A binder for this site on the DUF4254 domain-containing protein from Nocardia has two kinds of chemistry to satisfy. It must cover a greasy patch of leucine, valine and proline, and it must also live with the charges around that patch, from arginines to a helix rich in acidic residues.

Target sequence: MAGPRPLLPSRDELLAACRGFPGVGDDPVSTAAAELAVLHRRRERIPYSALADSDTDRAARMREIDAWTRLVIPEPARDARLYPLTMGQVIDRLAESAALTHTVLAEGSDRVFWEASETVDDLAHAYSGLVARLLAGTRRLPPTFSSP

Starting minibinder, 82 residues: MKTVEEHKKAIREAEDGEELLNAAKEFFAQDGTDDYILEVLEVLFDAIERLVKEGKITEDELEDLEDLIIFSPEGAPKRRER

All structures and effects described here are predictions from a structural model, plausible but never checked by experiment. Each mutant is made from, and compared with, the best design so far: the incumbent.

## Mutant 1: Phe71→Ile

Phe71, on the binder's fourth helix, nestles among the target's Leu85, Val90, Arg93, Leu123 and Ala126. According to the structural model, Phe71→Ile greatly decreases binding. No reliable bound arrangement emerges, perhaps because a short, branched side chain cannot span the patch as the ring does.

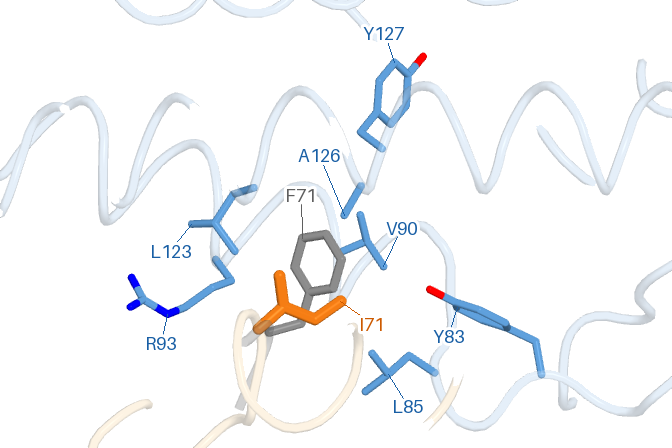
Phe71→Ile laid onto the earlier pose, with the old side chain gray, the new one orange and target residues, including Leu85, Val90 and Leu123, blue. Only one of the repeated predictions is pictured each time, with dashes for its possible hydrogen bonds; a bond that most other predictions lack is treated as absent in the text.

## Mutant 2: Phe71→Leu

Leucine offers the same patch a side chain that branches farther from the backbone. Our calculations indicate that Phe71→Leu strongly disfavors complex formation. The binder again cannot be placed with confidence, suggesting that hydrophobicity alone is not enough.

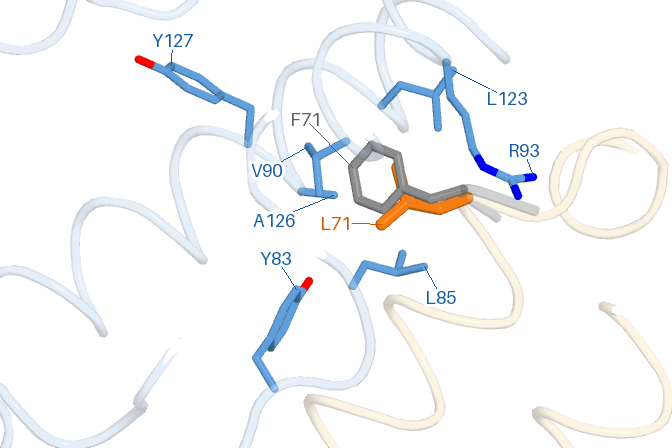
Phe71→Leu among the target's Leu85, Val90, Arg93 and Leu123.

## Mutant 3: Phe71→Met and Ser72→Glu

Flexible methionine replaces the ring, while an acid replaces binder Ser72, a loop residue grazing the target's Arg93. The pair yields a much looser predicted binder, with no trustworthy pose. Losing the ring is a plausible cause, but the two effects cannot be separated.

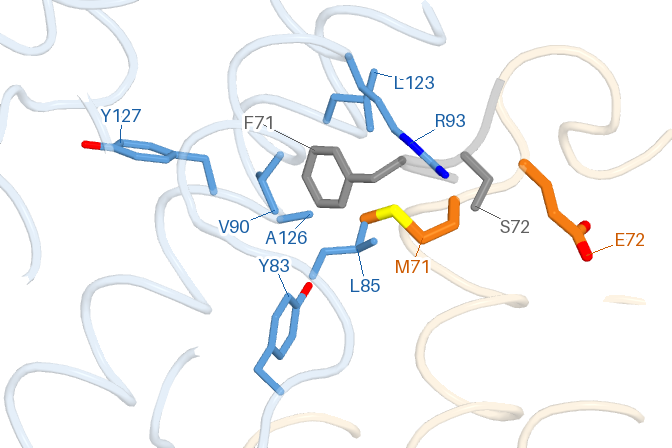
Phe71→Met and Ser72→Glu, with the target's Leu85, Arg93 and Leu123.

## Mutant 4: Asp60→Tyr and Arg79→Lys

Binder Asp60 lies against the target's Arg81 and forms a salt bridge with its Arg139; binder Arg79 has no lasting contact. Owing to these changes, the modelled complex weakens sharply, and its geometry is unresolved. Tyrosine removes a charge beside two arginines, which may matter, though neither change is isolated here.

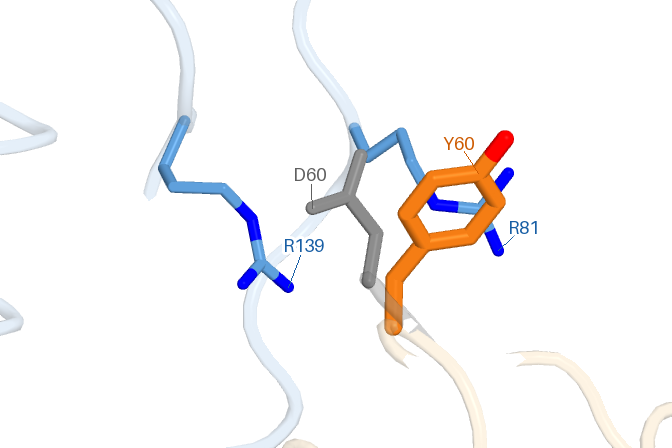
Asp60→Tyr beside the target's Arg81 and Arg139.

## Mutant 5: Glu63→Lys and Asp67→Glu

Binder Glu63 pairs with the target's Arg133 and Arg139, while binder Asp67 pairs with Arg133 and hydrogen-bonds to the target's Tyr83. The likely effect of changing both is that predicted binding gets much weaker. No convincing pose remains. Lysine may repel the arginines, and the longer acid may fit Tyr83 poorly.

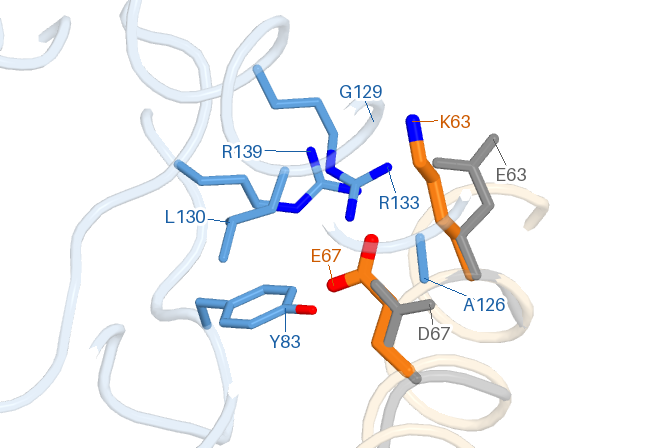
Glu63→Lys and Asp67→Glu laid onto the earlier pose, near the target's Tyr83, Arg133 and Arg139.

## Mutant 6: Ile70→Trp

Binder Ile70 rests on the target's Leu123. Given Ile70→Trp, predicted binding drops. Tryptophan still touches Leu123, but the binder shifts. Its Asp60 gains a backbone hydrogen bond to the target's Arg81, yet Asp60 and Glu63 lose their bridges to the target's Arg139, and its Asp64 leaves the target's Tyr83. The added bulk probably displaces the helix.

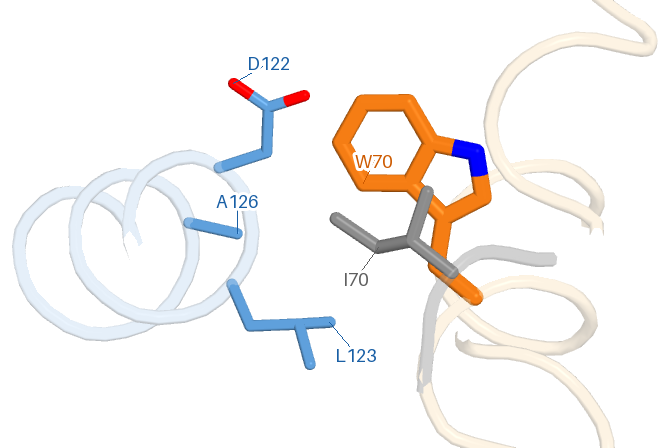
Ile70→Trp with the target's Asp122, Leu123 and Ala126.

## Mutant 7: Asp67→Ser and Phe71→Leu

These changes shrink both the acid that meets the target's Tyr83 and Arg133 and the ring on the hydrophobic patch. According to the model, they greatly decrease binding, leaving no dependable pose. Phe71→Leu does that alone, so serine's share is unknown.

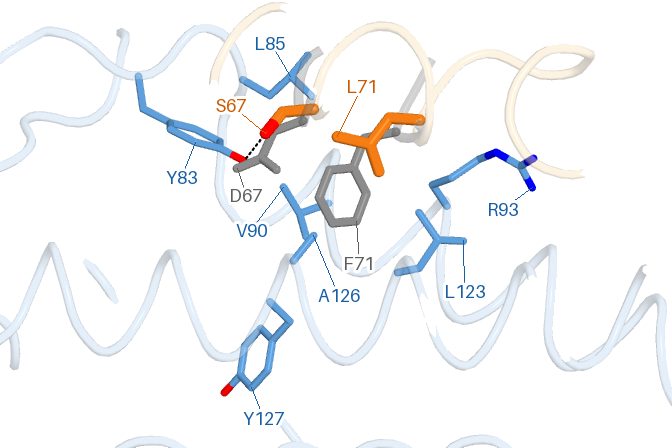
Asp67→Ser and Phe71→Leu, with the target's Tyr83, Leu85 and Leu123.

## Mutant 8: Ile70→Leu

This change keeps the size of the side chain on the target's Leu123 and moves only its branch point. Our calculations indicate that it strongly disfavors complex formation. Without a credible pose, there are no contacts to explain so large an effect.

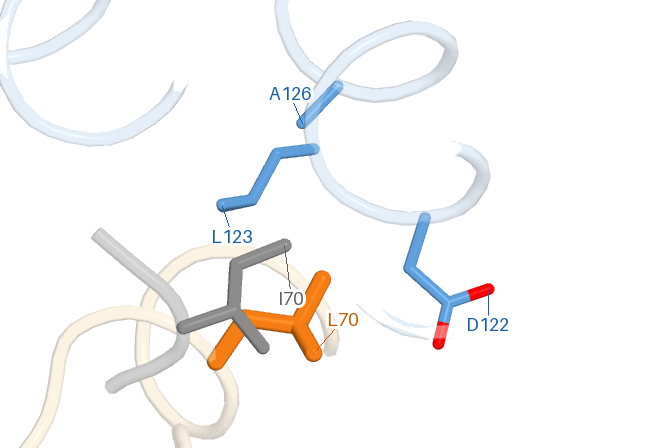
Ile70→Leu with the target's Asp122, Leu123 and Ala126.

## Mutant 9: Pro77→Lys

Pro77, in the binder's fifth helix, makes no consistent contact with the target. Pro77→Lys yields a tighter predicted binder and becomes the incumbent.

The lysine only brushes the target's Glu115, but the pose shifts, and binder Arg80 now forms a salt bridge with the target's Glu118 and a hydrogen bond with its Thr119. In exchange, binder Asp60 and Glu63 let go of the target's Arg139, and Asp64 of its Tyr83. Replacing rigid proline with a positive residue may help this helix settle against the acidic surface.

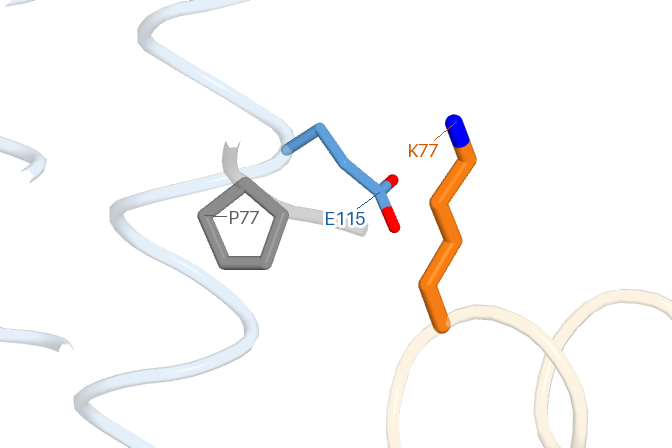
Pro77→Lys near the target's Glu115, with the old binder laid onto the new pose.

## Mutant 10: Phe71→Leu

With Lys77 in place, binder Phe71 still covers the same patch. Owing to Phe71→Leu, the modelled complex weakens, though this time it keeps a defined pose. Leucine retains most of the ring's partners and makes a backbone hydrogen bond to the target's Arg93, but misses its Ala126. The ring's reach seems to matter.

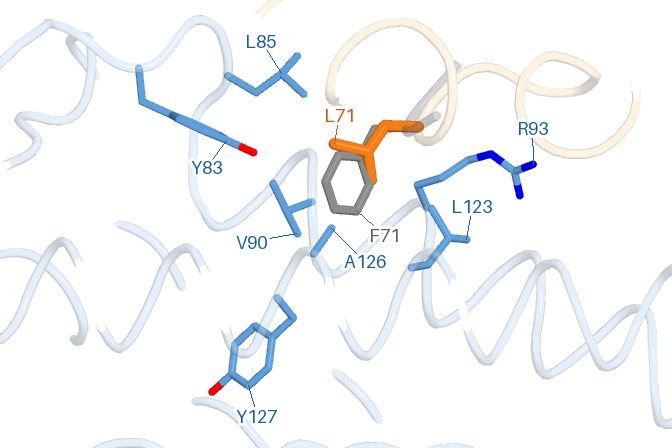
Phe71→Leu among the target's Leu85, Arg93, Leu123 and Ala126.

## Mutant 11: Arg79→Lys

Binder Arg79 still has no stable partner on the target. The likely effect of Arg79→Lys is that predicted binding gets stronger, and it joins Lys77 in the incumbent. Lysine finds no partner either, so contacts do not explain the gain. The result casts suspicion on Asp60→Tyr in mutant 4, although the background there differs.

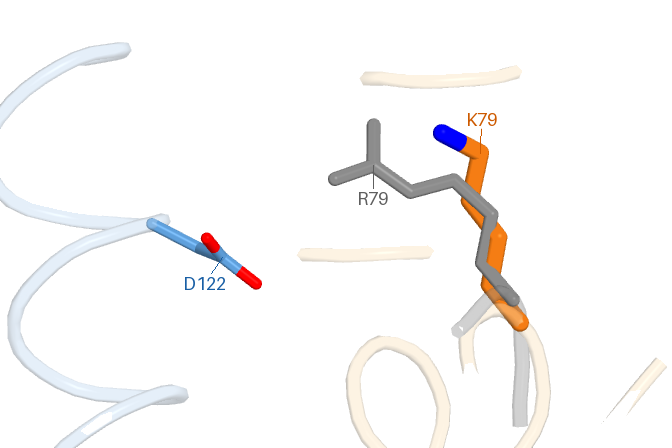
Arg79→Lys with the target's Asp122.

## Mutant 12: Ile70→Trp

In this incumbent, binder Ile70 again leans on the target's Leu123. Given Ile70→Trp, computed binding drops steeply. Tryptophan also reaches the target's Asp122, but binder Ala76 loses contact with the target's Thr119, and Arg80 loses a hydrogen bond to the target's Glu115 backbone. The large ring may unseat the fifth helix.

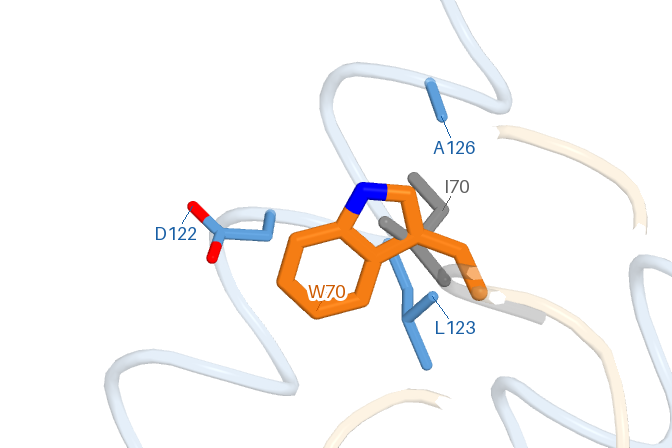
Ile70→Trp beside the target's Asp122 and Leu123.

## Mutant 13: Ile70→Leu

Leucine returns to the same spot against the target's Leu123. According to the model, Ile70→Leu leaves binding essentially unaffected, so Ile70 stays. A new contact with the target's Asp122 may offset the loss of Arg80's bond to the target's Glu115 backbone. Compared with mutant 8, a better-anchored binder may simply be more forgiving.

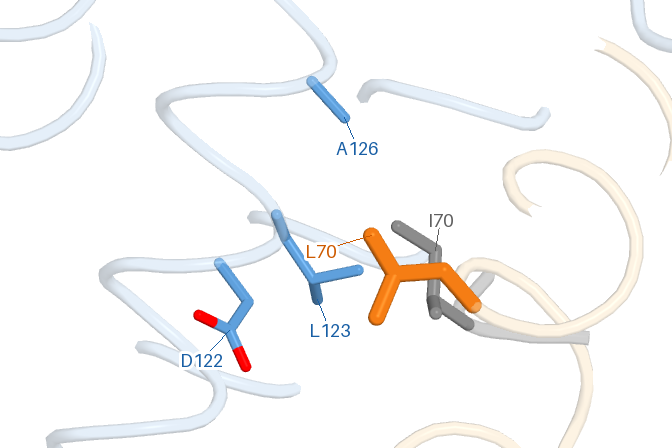
Ile70→Leu beside the target's Asp122 and Leu123.

## Mutant 14: Asp64→Glu

Binder Asp64 bridges the target's Arg81 and Arg139 and touches its Pro84. Our calculations indicate that Asp64→Glu is about neutral toward complex formation, and it is not kept. Glutamate preserves those contacts, suggesting that charge matters more than length. Binder Asp60 and Glu63 also regain their bridges to Arg139, without evident benefit.

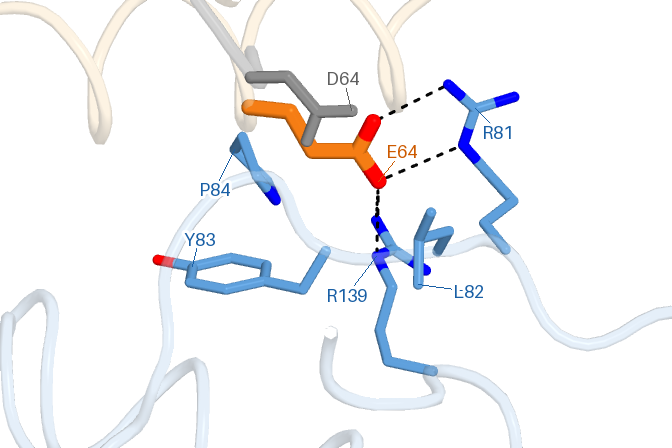
Asp64→Glu with the target's Arg81, Pro84 and Arg139.

## Mutant 15: Ile70→Pro

Here proline replaces the helical residue that meets the target's Leu123. Ile70→Pro yields a far looser predicted binder, with no settled pose. Proline cannot donate a backbone hydrogen bond and probably distorts the helix right beside binder Phe71.

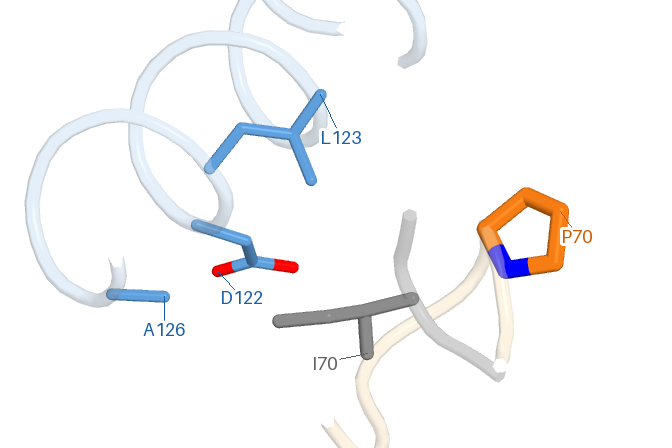
Ile70→Pro with the target's Asp122, Leu123 and Ala126.

## Mutant 16: Arg80→Asn

Binder Arg80 forms salt bridges with the target's Glu118 and Asp122 and hydrogen-bonds to its Thr119 and Glu115 backbone. Owing to Arg80→Asn, the modelled complex weakens. Asparagine merely skims Glu118 and Asp122, presumably lacking the length and charge to hold this network.

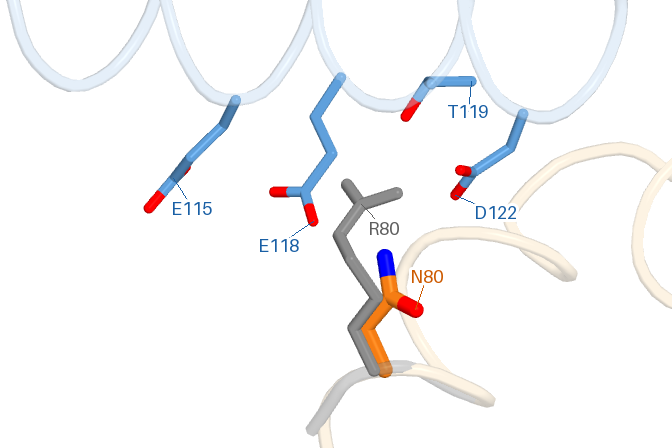
Arg80→Asn with the target's Glu115, Glu118, Thr119 and Asp122.

## Mutant 17: Arg80→Lys

Lysine keeps a positive charge facing the same acidic helix. The likely effect of Arg80→Lys is that predicted binding gets weaker. Of arginine's contacts, only the bridge to the target's Glu118 survives, and binder Ala76 leaves the target's Thr119. Arginine's broad guanidinium group, able to serve several partners at once, appears to offer more than charge.

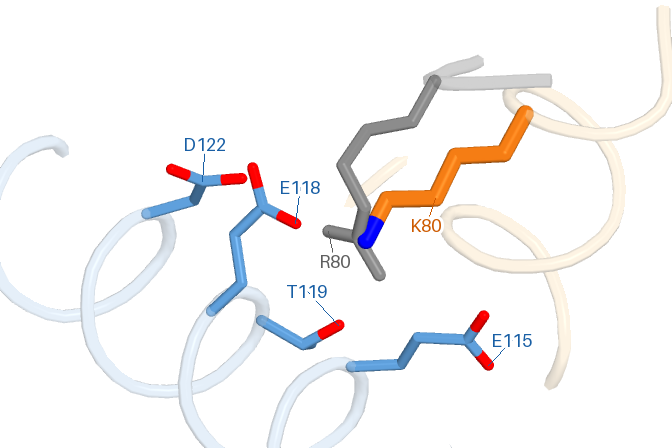
Arg80→Lys with the target's Glu115, Glu118, Thr119 and Asp122.

## Mutant 18: Ile37→Ala and Leu68→Met

Ile37, in the binder's third helix, has no regular target contact, while binder Leu68 sits on the target's Pro84 and Leu85. Given both changes, predicted binding drops. Methionine touches only Pro84, and binder Ala76 and Arg80 lose some contacts too. Either poorer interface packing or a loosened binder fold could be responsible.

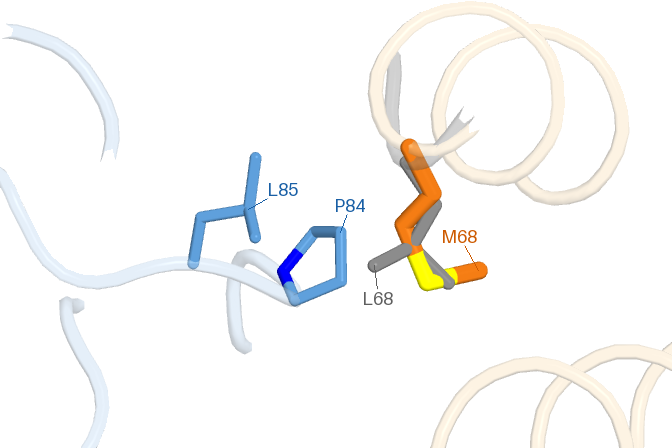
Leu68→Met beside the target's Pro84 and Leu85.

## Mutant 19: Leu38→Pro and Lys78→Leu

Neither binder residue steadily touches the target in the incumbent, although Lys78 pairs with the target's Glu96 in the starting design. According to the model, the two changes together increase binding, and both are kept. Neither new residue engages the target, but binder Asp60 and Glu63 recover their bridges to the target's Arg139. Those bridges also return in mutant 14 without a gain, so they are at most a partial explanation.

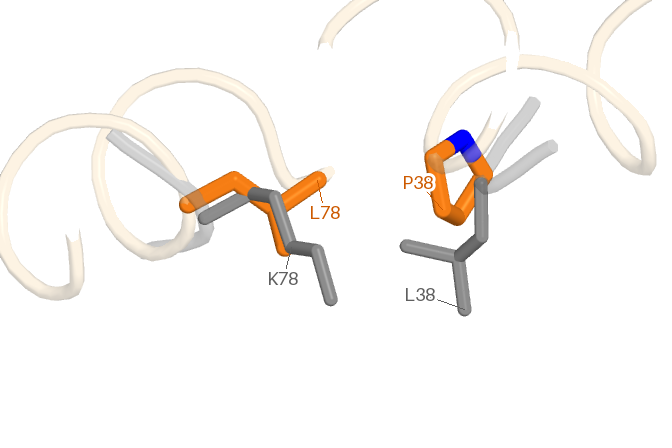
Leu38→Pro and Lys78→Leu, with no target residue close enough to draw.

## What this target wants

The best design overall carries Leu38→Pro, Pro77→Lys, Lys78→Leu and Arg79→Lys. It is predicted to bind far better than the start, with a confidently modelled interface.

Final sequence: MKTVEEHKKAIREAEDGEELLNAAKEFFAQDGTDDYIPEVLEVLFDAIERLVKEGKITEDELEDLEDLIIFSPEGAKLKRER

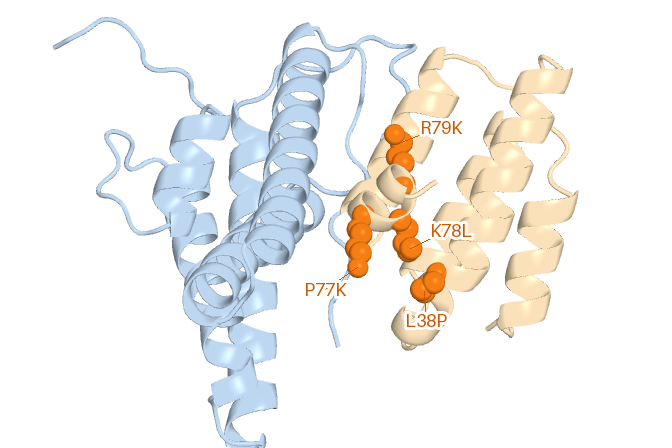
The final complex, with the target pale blue, the binder pale orange and side chains that differ from the start as orange spheres.

The predictions favor a hydrophobic center on the binder's fourth helix: phenylalanine at 71 spanning the patch, leucine at 68 on the target's Pro84 and Leu85, and isoleucine at 70 on its Leu123. Beside it, they favor keeping acids at binder positions 60, 63, 64 and 67, facing the target's Arg81, Tyr83, Arg133 and Arg139. Only 64 is varied alone, and either acid serves there. Binder Glu18 also pairs with the target's Arg81, and Leu21 and Lys25 cover its Pro84, though these positions go untested.

Against the target's acidic helix, the predictions favor arginine at binder position 80, helped, apparently indirectly, by lysines at 77 and 79. They argue against aliphatic replacements at 71, tryptophan or proline at 70, lysine or asparagine at 80 and, less certainly, removing or reversing the negative charges that face the target's arginines.